The target is EthD, a bacterial ethyl tert-butyl ether degradation protein. The site of interest is a mostly helical surface, and the binder is a nanobody.

Target sequence: MSEIKCINLGYVCSNAEAASVEEVFRKHAAWMTDFYSEANNGSEHLLNAYFTKAPEFIDPTDPEKGVTGNTLFTINERFTGMASIQRHVENASQNDYFPQFAEILGSYGKVISLGGEIYHSIR

Starting nanobody: EVQLVESGGGLVQAGGSLRLSCAASGFTFSYLFDGWYRQAPGKQRVVVASISSGGKINYPDSVKGRFTISRDNAKNTVYLQMNSLKPEDTAVYYCAKFTFSELNLPQHWGQGTQVTVSS

Structure prediction before any mutation:
């Protein structure tokens, strides 16, 4: 039985807002880099994480149709269990960027999974 | 289930002070932080003060030294003391409480209170 749990977040914002949104996400990524460093035994809690940015296409199967003028962001994190997710959220919430991060989630975001189970993995 | 009620807004002259209050009911034990946000017409809502469950306090530079957040856990009330007010502080002010539950990150907001700073 797998105990690995995931946070998967998606955000859509206008290109005009994208730089300010990315700045907040880079602060979160920088905090995670330190918080989950080898020196802090980070691998006991976080298996990996990655942050993505892409233009939003009108039709992603036909790029020649162009872009919408929005930017897509995702944040994807794999944790050793729900206890590690709770620890993550509680500690992340102590940071000066987190109130703005939470506002972005409420305004532009969609929580896709906050505790998703990996039912299959290749690698 | 968490309800937040702001009070203390109003009209004030530049250089003046106001104290906002945010009374919470239905409080849960899994809360992450309390925050004060403001939204000026045509602008994004932005944080102006926060206090985490662990007691860490943060302010953006635009209000640092002028605004003070505090919390009275016995009354389930969070305060924002605003001093040396400027016309650019004119906005609707919202209190918020962010909580965590398994598979959810609920956000609780008050209805807002208007603060108007005349020059």
């Amino acid at each position: 039985m797998s105990e690995i749990k995931c946070i998967n977040l998606g955000y859509v914002c206008s290109n005009a807002e994208a730089a300010s949104v990315e700045e907040v996400f880079r602060k979160h990524a920088a905090w995670m880099t330190d918080f989950y460093s080898e020196a802090n035994n980070g691998s006991e809690h976080l298996l990996n994480a990655y942050f993505t940015k892409a233009p939003e296409f009108i039709d992603p199967t036909d790029p020649e149709k162009g872009v919408t003028g929005n930017t897509l962001f995702t944040i994807n994190e794999r944790f050793t269990g729900m206890a590690s997710i709770q620890r993550h959220v509680e500690n992340a919430s102590q940071n000066d960027y987190f109130p703005q991060f939470a506002e972005i989630l409420g305004s532009y975001g969609k929580v896709i999974s906050l505790g998703g189970e990996i039912y299959h993995s290749i690698r | 289930e968490v309800q937040l009620v702001e009070s203390g807004g109003g009209l004030v002259q530049a250089g003046g002070s106001l104290r906002l209050s945010c009374a919470a009911s239905g409080f849960t034990f899994s809360y992450l932080f309390d925050g004060w946000y403001r939204q000026a017409p045509g602008k994004q809502r932005v944080v102006v003060a926060s206090i985490s469950s662990g007691g860490k306090i943060n302010y953006p530079d635009s209000v640092k030294g002028r605004f003070t957040i505090s919390r009275d856990n016995a009354k389930n009330t969070v305060y924002l003391q605003m001093n040396s007010l400027k016309p650019e502080d004119t906005a609707v002010y919202y209190c918020a409480k962010f909580t965590f539950s398994e598979l959810n990150l609920p956000q609780h907001w008050g209805q807002g209170t208007q603060v108007t700073v005349s020059s």

All structures and binding outcomes here are computed predictions, not laboratory measurements. Residues are numbered sequentially along each chain, not by an antibody scheme, and every substitution is in the nanobody.

The starting design has no reliable placement on EthD. What does p.Gly54Lys in CDR2 do? Predicted affinity increases, and this mutant becomes the current lead. Lys54 rests against target Gln94, perhaps supplying a foothold that glycine, with no side chain, cannot.

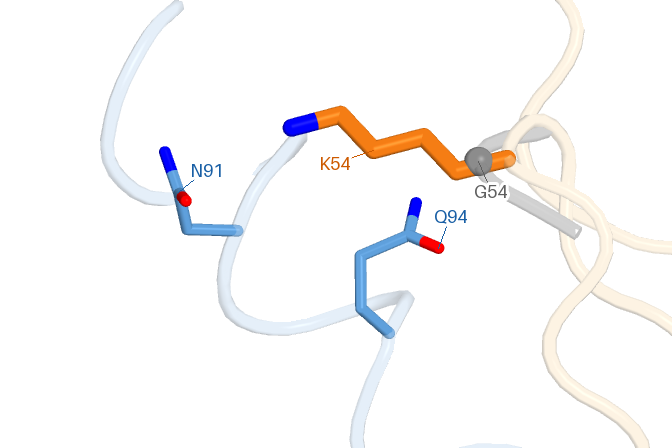
The p.Gly54Lys substitution, with the old residue gray, the new one orange, and target Asn91 and Gln94 blue. These views use one predicted model apiece and draw its polar contacts as dashes; the text follows the consensus of the predictions, so the two can differ.

Leu32 in CDR1 lies against target Val89 and Ser93. What follows from p.Leu32Gly? Computed binding goes down sharply. The nanobody no longer docks reliably, which suggests that leucine's nonpolar bulk helps seat CDR1 on this helix.

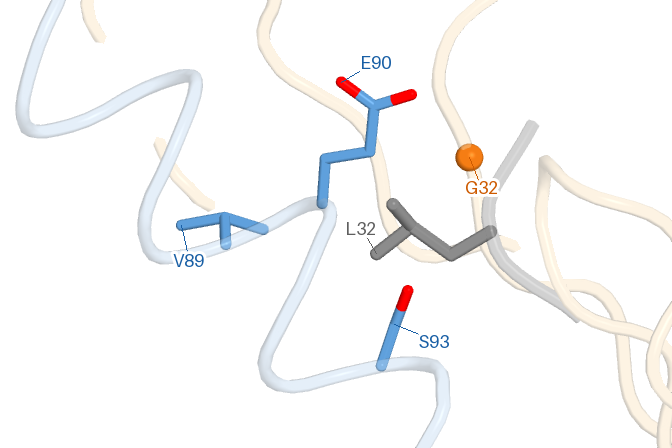
The p.Leu32Gly substitution beside target Val89, Glu90 and Ser93.

In CDR3, Phe98 touches target Ala102, while Phe100 covers target Ile85, Gln86 and Val89. How does p.Phe98Ser with p.Phe100Arg fare? The pair is predicted to weaken binding greatly, and no convincing placement remains. Polar side chains may suit these largely nonpolar patches poorly, though neither substitution can be blamed alone.

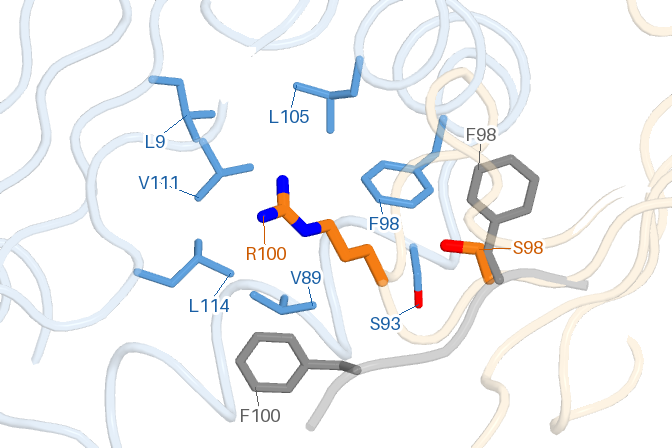
The p.Phe98Ser and p.Phe100Arg mutant laid onto the earlier pose, near target Val89, Phe98, Leu105 and Leu114.

Asn58 in CDR2 meets Asp96 in a target loop. What about p.Asn58His? Computed binding goes up, so His58 joins Lys54 in the current lead. The histidine touches both Asn95 and Asp96 of the target, plausibly because its ring offers a broader polar surface.

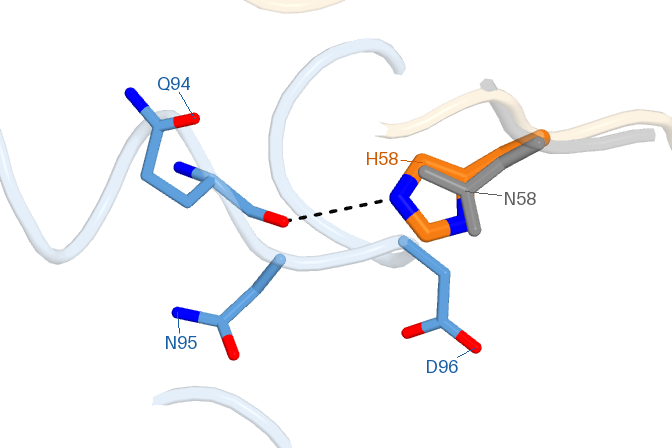
The p.Asn58His substitution with target Gln94, Asn95 and Asp96.

Phe33 in CDR1 sits against target Phe98, Pro99 and Ala102, and the nanobody's Phe100 now touches target Gln86 and Val89. What happens with p.Phe33Asn and p.Phe100Gly? Predicted affinity decreases steeply, leaving the docking uncertain. Removing two rings probably costs too much hydrophobic contact, but their shares cannot be separated.

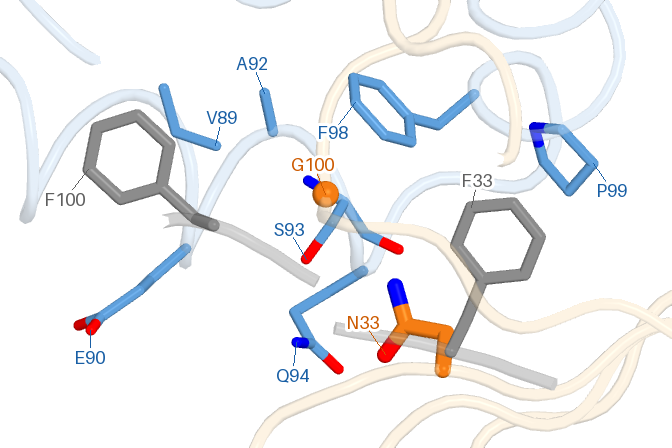
The p.Phe33Asn and p.Phe100Gly mutant overlaid on the earlier pose, near target Val89, Ser93, Phe98 and Pro99.

In CDR2, Ser53 hydrogen-bonds to target Gln94, and His58 lies along target Asn95 and Asp96. Where do p.Ser53Gly and p.His58Ile take the design? Computed binding goes far down. The mutant finds no dependable position, possibly because it gives up both a hydroxyl and a polar ring facing a polar stretch of EthD.

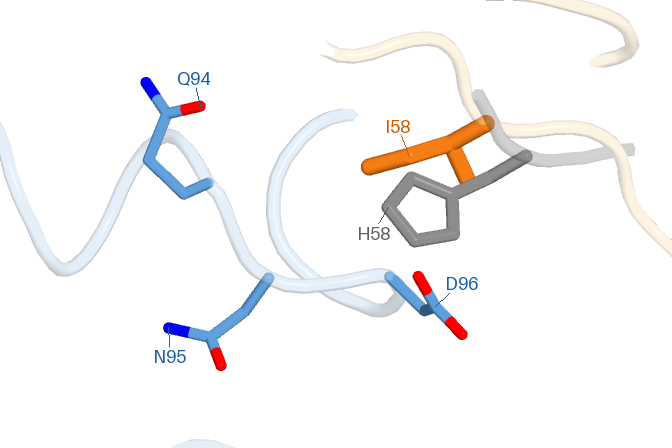
The p.His58Ile substitution with target Gln94, Asn95 and Asp96.

What if Phe100, against target Gln86 and Val89, changes alone through p.Phe100Glu? Predicted affinity stays about level, and the current lead is kept. Glu100 sits near the like charge of target Glu90, and nanobody Leu103 leaves target Gly115. Framework contacts may compensate: Tyr37 reaches target Pro99, while Arg45 and Val47 gain backbone hydrogen bonds with target Gln100. The ring at position 100 thus appears replaceable in this design.

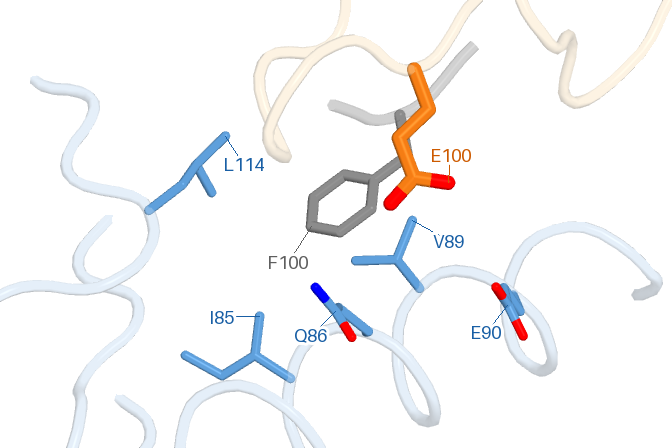
The p.Phe100Glu substitution among target Ile85, Gln86, Val89, Glu90 and Leu114.

Ile57 in CDR2 has no lasting target contact, and Gln107 in CDR3 only grazes target Ala102 and Gly106. What comes of p.Ile57Leu with p.Gln107Leu? The pair is predicted to strengthen binding, and both enter the current lead. Leu57 still lacks a steady partner, while Leu107 nestles against target Ala102 and Leu105. That nonpolar match is a plausible cause, though it is not tested alone.

Elsewhere, nanobody Tyr37 gains target Pro99, and nanobody Lys56 forms a hydrogen bond to the backbone of target Gln94 and a salt bridge with target Asp96. The nanobody's Leu32, Phe33 and Ser52 lose their packing against target Ser93, Ala102 and Gln94, respectively.

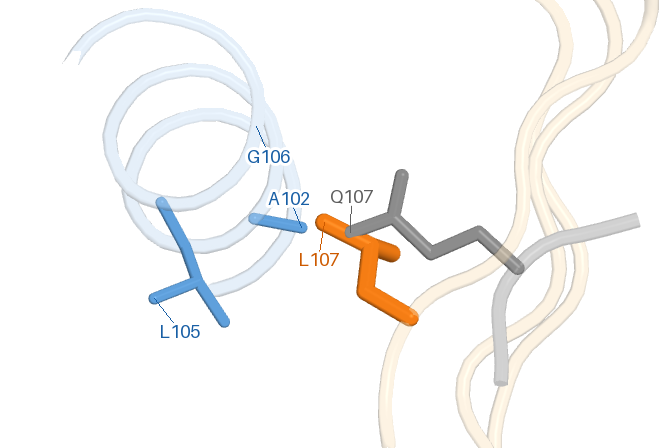
The p.Gln107Leu substitution beside target Ala102, Leu105 and Gly106.

Nanobody Ser53 still bonds to target Gln94, and Phe100 now spans target Met82, Ile85, Gln86, Val89 and Leu114. How do p.Ser53Ile and p.Phe100Leu compare? Predicted affinity decreases greatly. Ile53 merely brushes target Gln94, Leu100 keeps only target Gln86, and nanobody Pro106 leaves target Ile112 and Leu114. The missing hydrogen bond and the thinner packing could both matter.

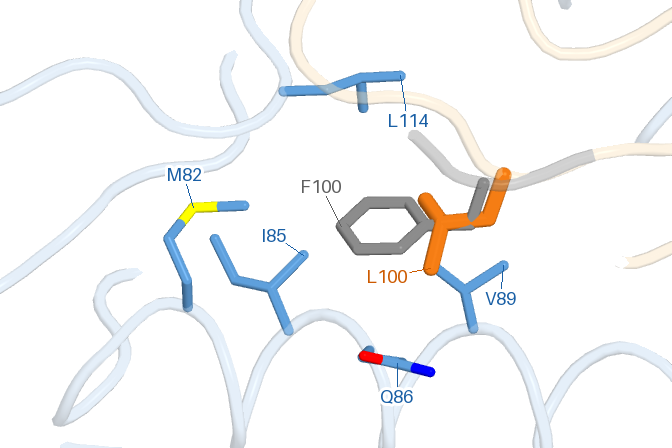
The p.Phe100Leu substitution among target Met82, Ile85, Gln86, Val89 and Leu114.

With Ser53 bonded to target Gln94 and CDR3's Glu102 resting on target Met82, what do p.Ser53Tyr and p.Glu102Ile bring? Computed binding goes down a long way. Tyr53 only skims target Glu90 and Gln94, Ile102 hardly reaches target Met82, and nanobody His58 shifts from target Pro99 to Asp96. Tyrosine's hydroxyl may reach too far to replace serine's, although either substitution could be responsible.

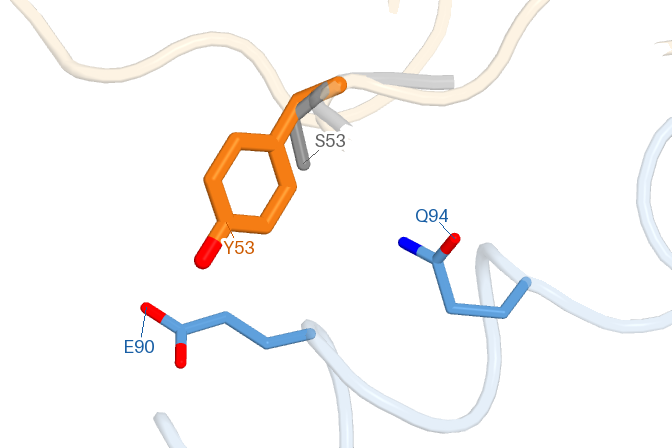
The p.Ser53Tyr substitution with target Glu90 and Gln94.

Ser30 in CDR1 makes a glancing contact with target Gln86. What is the effect of p.Ser30Arg? It is predicted to weaken binding. Arg30 does form a salt bridge with target Glu90, so the contacts do not explain the result. In general, exposed charge pairs may not repay the cost of shedding water.

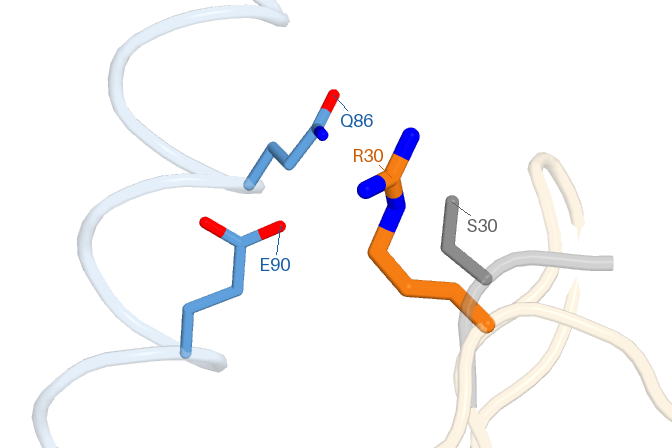
The p.Ser30Arg substitution beside target Gln86 and Glu90.

Tyr31 in CDR1 has no consistent partner, while Phe100 covers target Met82, Ile85, Gln86, Val89 and Leu114. What about p.Tyr31Ile with p.Phe100Met? Predicted affinity decreases. Ile31 also lacks a partner, and Met100 retains just target Gln86 and Val89. Nanobody Tyr37, Arg45 and Pro106 stop packing against target Pro99, Glu103 and Ile112, respectively. Methionine may fill the patch less well than a ring, but its part is not isolated.

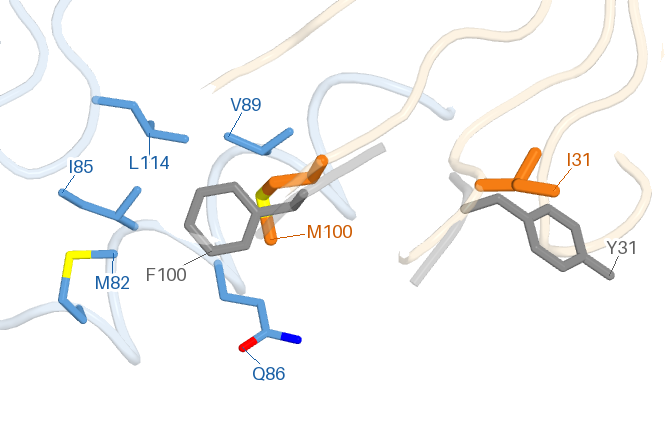
The p.Tyr31Ile and p.Phe100Met substitutions with target Met82, Ile85, Gln86, Val89 and Leu114.

Phe29 in CDR1 makes no persistent contact with EthD. How does p.Phe29Ser turn out? Computed binding goes down. Ser29 makes none either, yet the interface shifts. Nanobody Leu32, Phe33 and Arg45 gain contacts with target Ser93, Ala102 and Gln100, while nanobody Lys56, His58 and Phe100 lose theirs with target Asp96, Pro99 and Met82. Phe29 may support the loop's shape from within.

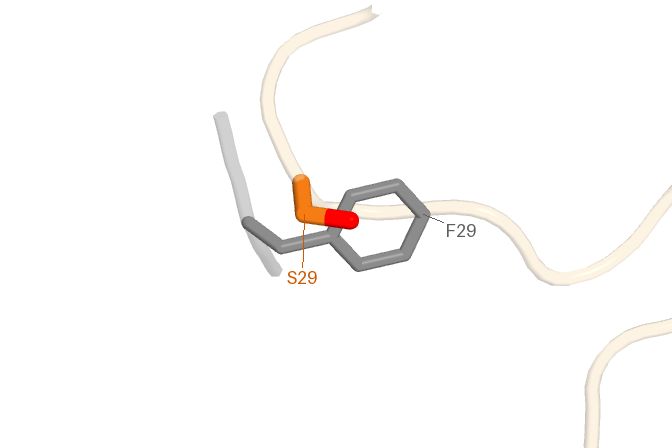
The p.Phe29Ser substitution, with no target residue close enough to draw.

Glu102 in CDR3 leans on target Met82. What does p.Glu102Leu do? This mutant is predicted to weaken binding. Leu102 only grazes target Met82 and Leu114. Nanobody Lys56 loses its bonds to target Gln94 and Asp96, and nanobody His58 leaves target Pro99. New contacts from nanobody Leu32, Val47 and Ser52 to target Ser93, Gln100 and Gln94 apparently do not make up the difference.

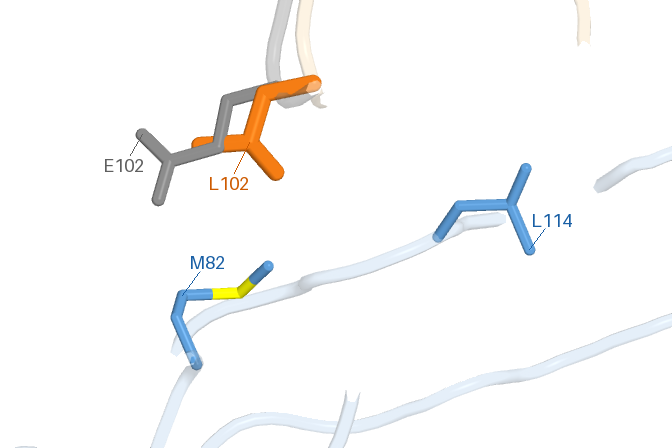
The p.Glu102Leu substitution near target Met82 and Leu114.

The nanobody's Phe33 and Phe98 both meet the target's own Phe98, and Phe33 also touches target Pro99. What results from p.Phe33Glu with p.Phe98Thr? Predicted affinity decreases sharply, with no trustworthy docking left. A charge and a small polar side chain probably cannot sustain this aromatic cluster, though their separate effects are unknown.

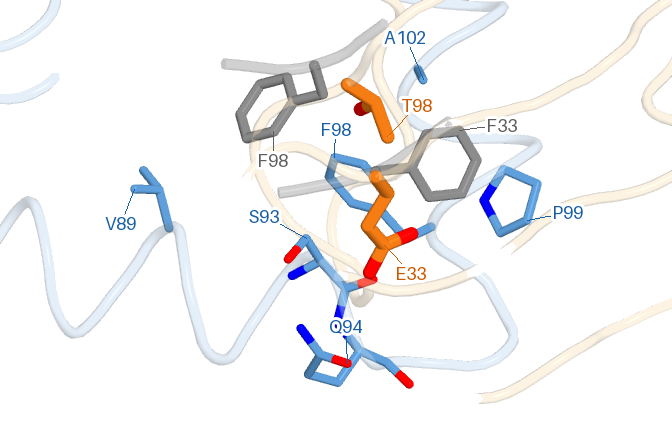
The p.Phe33Glu and p.Phe98Thr mutant laid onto the earlier pose, near target Val89, Phe98, Pro99 and Ala102.

The best design overall carries p.Gly54Lys, p.Ile57Leu, p.Asn58His and p.Gln107Leu. Its predicted binding is far better than the starting nanobody's, and its interface is modelled with moderate confidence.

Final nanobody: EVQLVESGGGLVQAGGSLRLSCAASGFTFSYLFDGWYRQAPGKQRVVVASISSKGKLHYPDSVKGRFTISRDNAKNTVYLQMNSLKPEDTAVYYCAKFTFSELNLPLHWGQGTQVTVSS

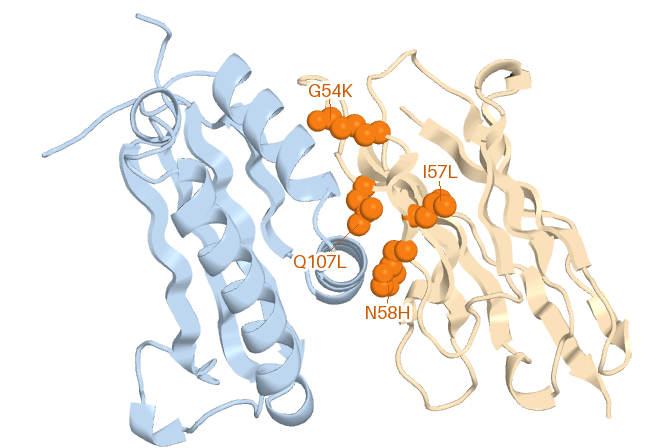
The final complex, with EthD pale blue, the nanobody pale orange, and side chains that differ from the start as orange spheres.

Against EthD, the predictions favor a hydrophobic center with a polar edge. In the nanobody, that means Leu32 against target Val89, aromatic rings at 33 and 98 around target Phe98, and Leu107 against target Ala102 and Leu105, although only Leu32 is tested alone. Phenylalanine at 100 covers the patch around target Ile85 and Val89 broadly, even if glutamate does about as well in an earlier lead. On the polar edge, the favored CDR2 has a small hydroxyl at 53 and lysine at 54 facing target Gln94, lysine at 56 paired with target Asp96, and histidine at 58.

The predictions argue against stripping the side chain from nanobody position 32, trading pairs of interface rings for small or polar residues, and introducing serine at 29, arginine at 30 or leucine at 102. They favor keeping the existing network of contacts over adding a lone salt bridge or a hydrophobic side chain that scarcely reaches the target.